Editing an antibody Fv against a Microviridae nonstructural protein

The target is a nonstructural protein from Microviridae sp.: MQKVICSVRDITANVYSNPFTSQNVQTAMRDFAHACRDEASQLFKNPEDFQLFQLGTFDDDLGVIVGSEPKLVANATQFSLSKGE

The starting Fv, numbered sequentially along its heavy (H:) and light (L:) chains: VH: DVQLQESGPSLVKPSQTLSLTCSVTGDSIENSLWSWIRKFPGNRLEYMGYVFDEEFLRYNPSLKSRISITRDTSKNQYYLDLNSVTTEDTATYYCANQNFEYWGQGTLVTVSA VL: DIVLTQSPATLSVTPGNSVSLSCRASQSLRLSLHWYQQKSHESPRLLIKYANQRHSGIPSRFRGRGRGTRFRLSINSVETEDFGMYFCQQTSKAPYTFGGGTKLEIK

Modelled complex:
Amino acid sequence: MQKVICSVRDITANVYSNPFTSQNVQTAMRDFAHACRDEASQLFKNPEDFQLFQLGTFDDDLGVIVGSEPKLVANATQFSLSKGE
Amino acid sequence: DVQLQESGPSLVKPSQTLSLTCSVTGDSIENSLWSWIRKFPGNRLEYMGYVFDEEFLRYNPSLKSRISITRDTSKNQYYLDLNSVTTEDTATYYCANQNFEYWGQGTLVTVSA
Amino acid sequence: DIVLTQSPATLSVTPGNSVSLSCRASQSLRLSLHWYQQKSHESPRLLIKYANQRHSGIPSRFRGRGRGTRFRLSINSVETEDFGMYFCQQTSKAPYTFGGGTKLEIK
């Protein structure tokens, strides 16, 4: 089975978070979207700084990681709530 | 390789609803945000909004009372509905993915009596 | 909404010469400014993302620079296929917005 390997990029620091796996891109994106609306998170506080990227895949049957060019999945600003929303 | 294609009527009467379809091939629409953008005569572009799912979607506030963007994952399509159109809604309508790397060819919709 | 002001509205150039197009934002975008080319009867084509990163397949004669509120797209040694419309776009704050465009035309 292939899972996706993702990371959150901080645009200002120009650094990617420690990578994490997710069942698929849809699940990673939904978790990212919820974090963008969590008032305690940096994604909520500073959405203009953060992006979700896919970095590759992980096959959990074979134990194989396949990397790729980082692919932008979403900007935190797409999910953040504006004031008054 | 992702491809998007808009389809729908090229002529809509004022006060009616403009309905367009974006058909996506080369990826599942569940894997991205999908946007609608329009270009008015005179080359002005307006971002209309996106859909990810029923919980996560957003519309341009200028259109919020009139716009609905939906998807059907079984058909790998997403849709634009724009209610109560006027001649000012005459534009070329584009669908695009989350980073605007892939765009449809565009479809001209004329709103005329 | 963030307003993006592009200048000039029209730029006439002889092929082989270089040009610079301007995009100014009503508030800081940091680096979240992108450039597109659109030729007649075609869809927009992403050229530069995040102020200075060329998109895959874009010739090196296209260069982006700037941050904050002032951005420029440079085209060195303009080729005949480069004529058309150029738009900037911001993704710093929703709703995302586009500039009014610069038309690049043959002199």

All structures and binding outcomes here are computed predictions, not experimental measurements.

H:Leu33 rests against target Gln78 and Phe79, and H:Glu55 hydrogen-bonds to target His34. How will H:L33K + H:E55H affect complex formation?

Result: Complex formation is predicted to be strongly disfavoured relative to the start. No reliable bound structure emerges. Burying lysine's charge beside a phenyl ring may be costly, though either edit could be responsible.

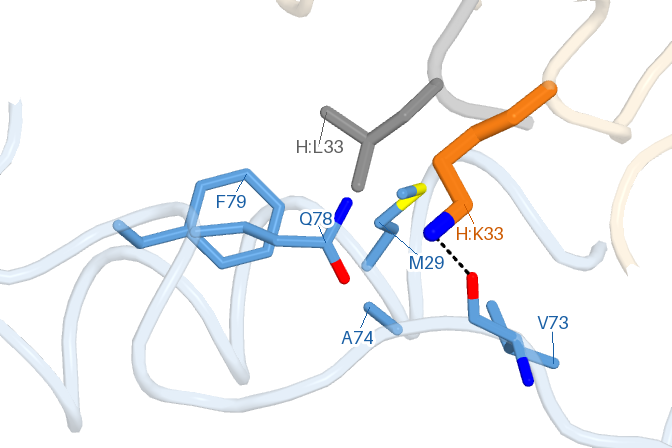
H:L33K near target Gln78 and Phe79, with the old side chain gray, the new one orange and target residues blue. Only one of the repeated predictions is pictured each time, with dashes for its possible hydrogen bonds; the text goes by what most predictions agree on, which may be fewer bonds.

H:Asn31 touches target Val25, while H:Arg58 pairs with target Glu85 and hydrogen-bonds to the Thr77 and Ser80 backbone. Does the Fv bind better with H:N31K + H:R58N?

Result: No, predicted binding is worse. Lysine keeps the valine contact, but asparagine only grazes target Ser80 and Ser82. The cost could lie in the lost bonds or in placing a charge beside valine.

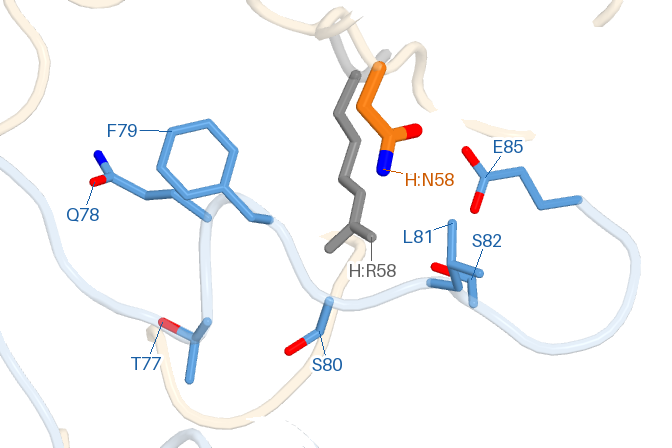
H:R58N near target Thr77, Ser80, Ser82 and Glu85.

H:Asn99 touches target Leu72, and L:Arg30 forms salt bridges with target Glu48 and Asp49. What does H:N99Y + L:R30E do to affinity?

Result: Predicted affinity falls sharply, and the complex cannot be modelled confidently. Glutamate probably repels the acidic pair, and tyrosine may be too bulky.

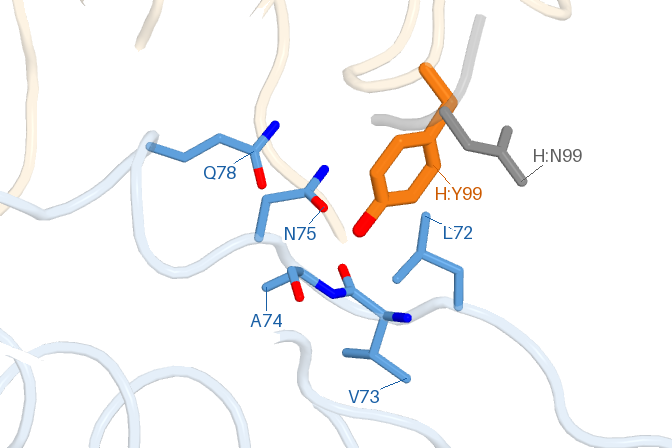
H:N99Y near target Leu72 and Val73.

H:Asp53 pairs with target Arg30, and L:Arg30 with target Glu48 and Asp49. Is H:D53G + L:R30K likely to strengthen binding?

Result: No, it is predicted to be about neutral. Lysine preserves both salt bridges. Glycine makes no lasting contact, suggesting that the aspartate's bridge is dispensable.

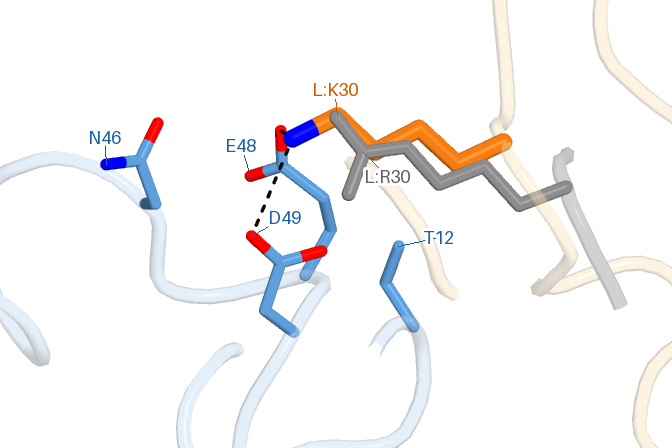
L:R30K near target Glu48 and Asp49.

H:Gln98 hydrogen-bonds to the target's Leu72 backbone and touches Val73; L:Ser92 grazes target Glu48 and Thr77. Would you expect H:Q98K + L:S92R to help engagement?

Result: No, it is expected to hinder engagement severely. Without a dependable bound structure the cause is uncertain, but two long, positive side chains may be hard to accommodate.

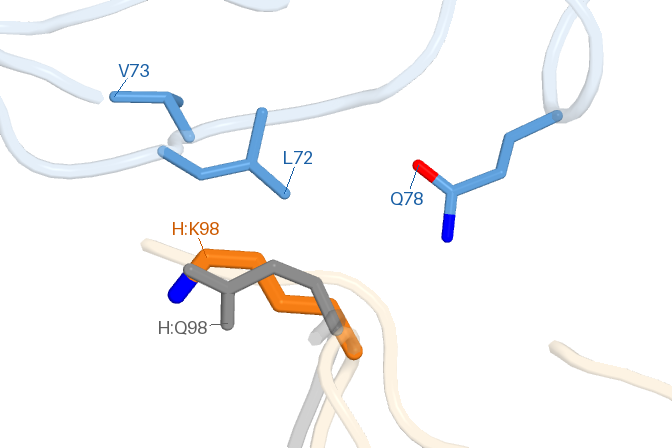
H:Q98K near target Leu72, Val73 and Gln78.

H:Phe52 lies against Met29 and Arg30 on a target helix, while L:Ala94 just reaches target Thr77. How will H:F52P + L:A94M affect complex formation?

Result: It is predicted to be essentially unaffected. Both new residues make only glancing contacts, and the H:Asp53 salt bridge disappears. H:Leu33 gains contact with target Met29 and a backbone hydrogen bond to Val73, which may compensate.

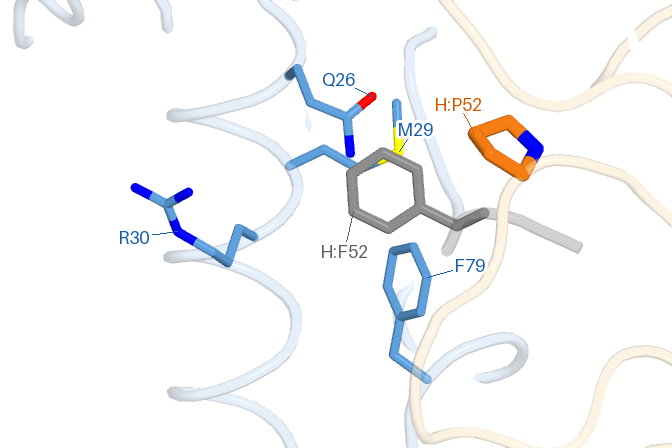
H:F52P near target Gln26, Met29, Arg30 and Phe79.

H:Glu30 sits against target Gln26, and L:Ser32 scarcely reaches target Glu48. Does the Fv bind better with H:E30T + L:S32Y?

Result: Yes, predicted binding is better, and this design becomes the running best. Threonine keeps the glutamine contact. Tyrosine lies against target Glu48 and Asn75 and hydrogen-bonds to the Glu48 backbone. Its ring plausibly fills space that serine leaves empty, although threonine may also contribute.

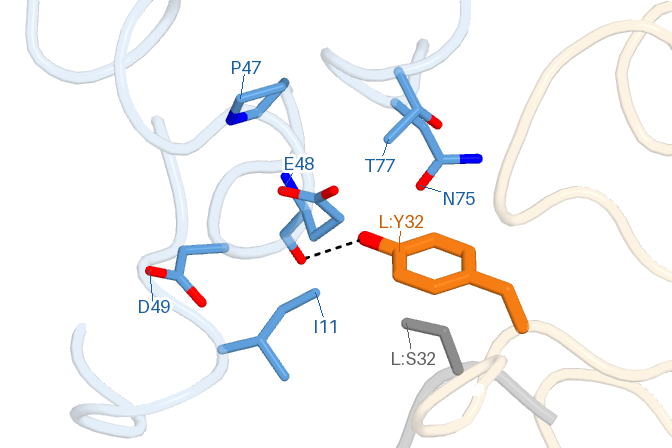
L:S32Y near target Glu48, Asn75 and Thr77.

In the running best, L:Thr91 and L:Tyr96 only brush target Thr77, with the tyrosine also skimming Gln78. What does L:T91L + L:Y96F do to affinity?

Result: Predicted affinity increases, and both edits are kept. The L:Leu91 backbone hydrogen-bonds to target Thr77, and L:Phe96 settles against target Gln78. Shedding two poorly used hydroxyls may make this surface easier to bury.

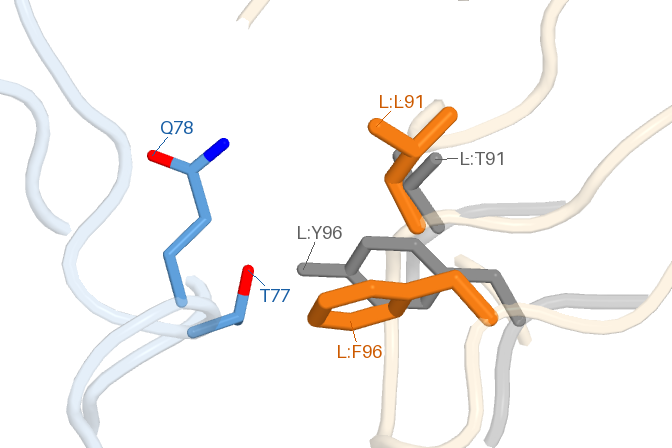
L:T91L + L:Y96F near target Thr77 and Gln78.

H:Thr30 touches target Gln26, and H:Glu55 now forms a salt bridge with target Arg30. Is H:T30S + H:E55L likely to strengthen binding?

Result: No, it is predicted to weaken it. Serine keeps its contact, but leucine merely skims target His34 and Arg37, and H:Arg58 loses a bond to the target's Gln78 backbone. Leucine probably suits this basic patch less well than glutamate does.

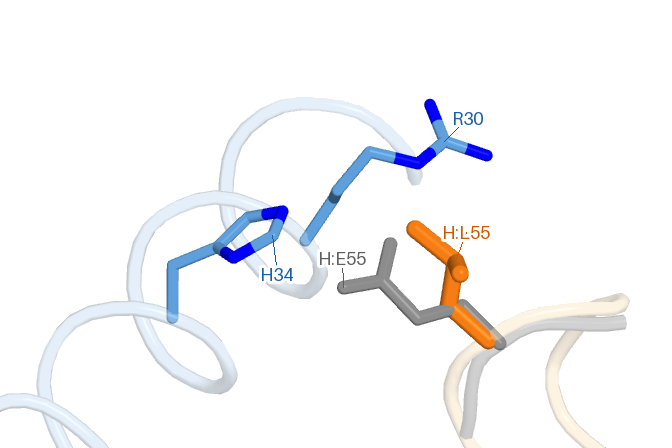
H:E55L near target Arg30 and His34.

H:Leu33 covers target Gln78 and Phe79, while L:Arg30 contacts target Thr12, Glu48 and Asp49. Would you expect H:L33D + L:R30K to help engagement?

Result: No, it is expected to hinder it. Aspartate hydrogen-bonds to target Gln78 but leaves Phe79; lysine keeps the bridge to target Asp49 but loses the Thr12 bond. Since lysine appears tolerated in an earlier design, replacing a hydrophobic residue with a charge at H:33 is the likelier cause.

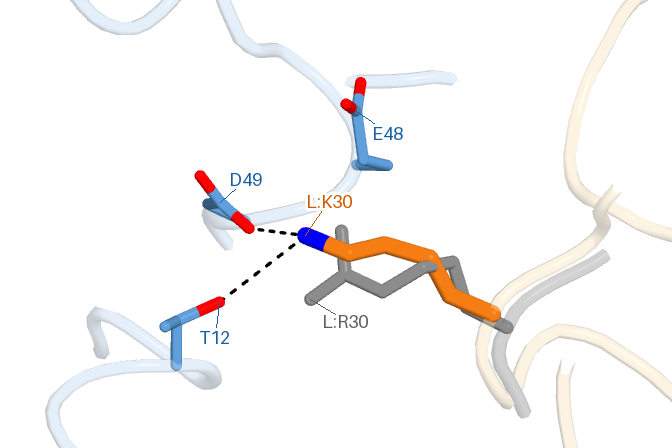
L:R30K near target Thr12, Glu48 and Asp49.

L:Tyr50 lies against target Leu72 and hydrogen-bonds to Asn75, and the L:Leu91 backbone bonds to target Thr77. How will L:Y50K + L:L91R affect complex formation?

Result: It is predicted to be heavily disfavoured, with no trustworthy bound arrangement. Losing the aromatic ring and pressing two charges against uncharged target residues may both hurt.

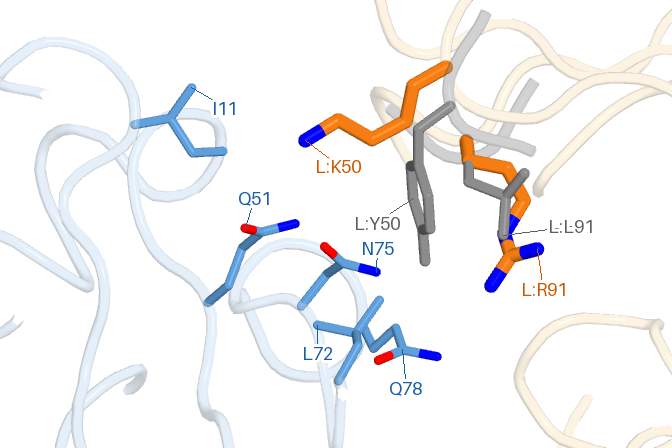
L:Y50K + L:L91R near target Leu72, Asn75 and Gln78.

H:Ser32 grazes target Met29, and L:Tyr32 rests against target Glu48 and Asn75. Does the Fv bind better with H:S32L + L:Y32R?

Result: No, predicted binding is far worse. Leucine reaches target Val25, Gln26 and Met29, and arginine hydrogen-bonds to target Asn75 and the Glu48 backbone, so their contacts do not explain the drop. H:Thr30, H:Leu33 and H:Arg58 each lose a contact, hinting at a disturbed fit.

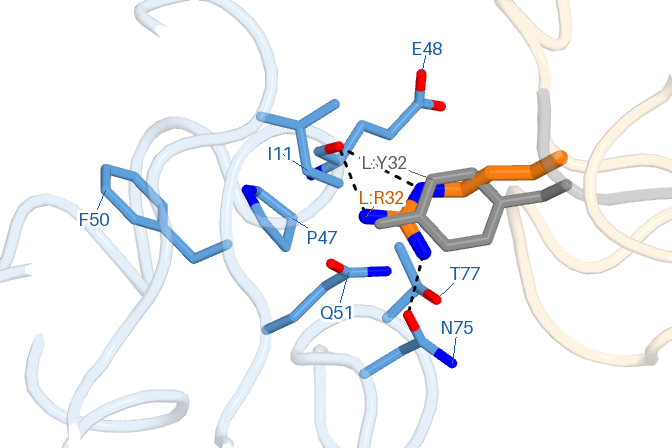
L:Y32R near target Glu48, Asn75 and Thr77.

H:Phe52 spans target Gln26, Met29 and Arg30, and H:Asp53 pairs with that arginine. What does H:F52S + H:D53I do to affinity?

Result: Computed affinity decreases greatly. Serine only brushes target Phe79, while isoleucine touches target Gln26 and Arg30 without a salt bridge. Earlier designs tolerate losing either original residue, so these particular replacements, or the double loss, may be responsible.

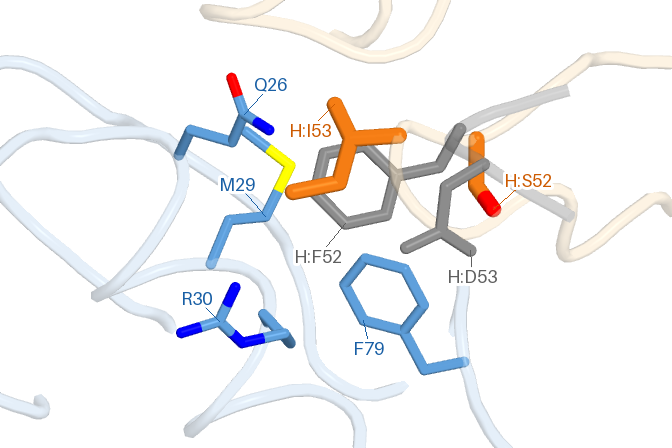
H:F52S + H:D53I near target Gln26, Met29, Arg30 and Phe79.

H:Gln98 now touches target Ala74 and hydrogen-bonds to Gln78 and the Val73 backbone; L:Arg30 contacts target Thr12, Glu48 and Asp49. Is H:Q98G + L:R30K likely to strengthen binding?

Result: Yes, stronger binding is predicted, and both edits carry forward. Glycine bonds to target Gln78 through its backbone, lysine retains the bridge to target Asp49, and H:Leu33 gains target Met29. Neither earlier design with L:R30K improves, so glycine is the likelier contributor, perhaps by relieving crowding.

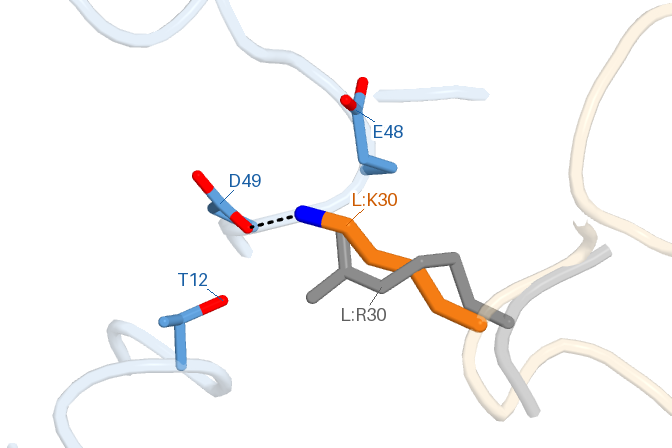
L:R30K beside target Thr12, Glu48 and Asp49.

H:Leu57 has no stable contact. H:Arg58 bonds to target Ser80 and Glu85 but sits near the like-charged target Arg37. Would you expect H:L57T + H:R58Y to help engagement?

Result: No, modelled engagement is about the same, and the running best stands. Neither new residue holds a target contact. Relief of repulsion may offset the lost bonds, so arginine seems inessential here.

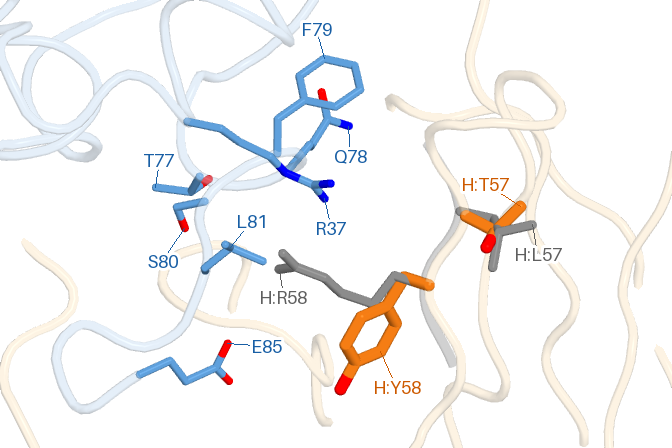
H:L57T + H:R58Y near target Arg37, Ser80 and Glu85.

H:Asn99 now only skims target Leu72, and L:Leu31 makes no lasting contact. How will H:N99L + L:L31G affect complex formation?

Result: It is predicted to be favoured, and both edits are kept. H:Leu99 nestles against target Leu72, a hydrophobic pairing that may outweigh the accompanying loss of the H:Glu55 salt bridge. Glycine makes no steady contact but could alter its loop's shape.

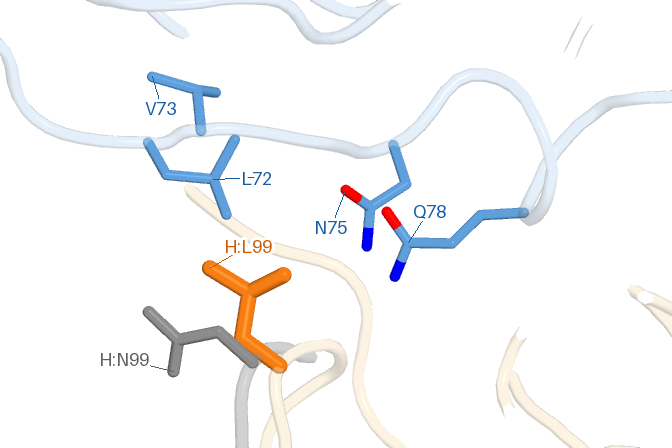
H:N99L near target Leu72, Val73, Asn75 and Gln78.

The overall best design carries H:E30T + H:Q98G + H:N99L + L:R30K + L:L31G + L:S32Y + L:T91L + L:Y96F and is predicted to bind far better than the start: VH: DVQLQESGPSLVKPSQTLSLTCSVTGDSITNSLWSWIRKFPGNRLEYMGYVFDEEFLRYNPSLKSRISITRDTSKNQYYLDLNSVTTEDTATYYCANGLFEYWGQGTLVTVSA VL: DIVLTQSPATLSVTPGNSVSLSCRASQSLKGYLHWYQQKSHESPRLLIKYANQRHSGIPSRFRGRGRGTRFRLSINSVETEDFGMYFCQQLSKAPFTFGGGTKLEIK

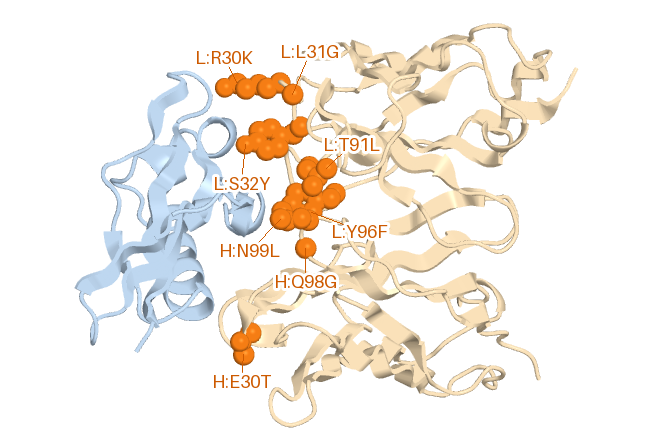
The final complex, with the target pale blue, the binder pale orange and changed side chains as orange spheres.

The predictions favour mostly uncharged partners for the target's stretch from Leu72 to Phe79: leucine at H:33, H:99 and L:91, aromatic rings at L:32, L:50 and L:96, and glycine at H:98. Target Glu48 and Asp49 suit a positive residue at L:30, either lysine or arginine. H:Phe52 and H:Phe56 cover the target helix around Met29 and Ala33, although proline appears tolerated at H:52.

They argue against charges at H:33, positive residues at H:98, L:32, L:50 or L:91, an acid at L:30, leucine at H:55, and replacing H:Phe52 and H:Asp53 together. Because every edit comes paired with another, each single-position preference remains an inference.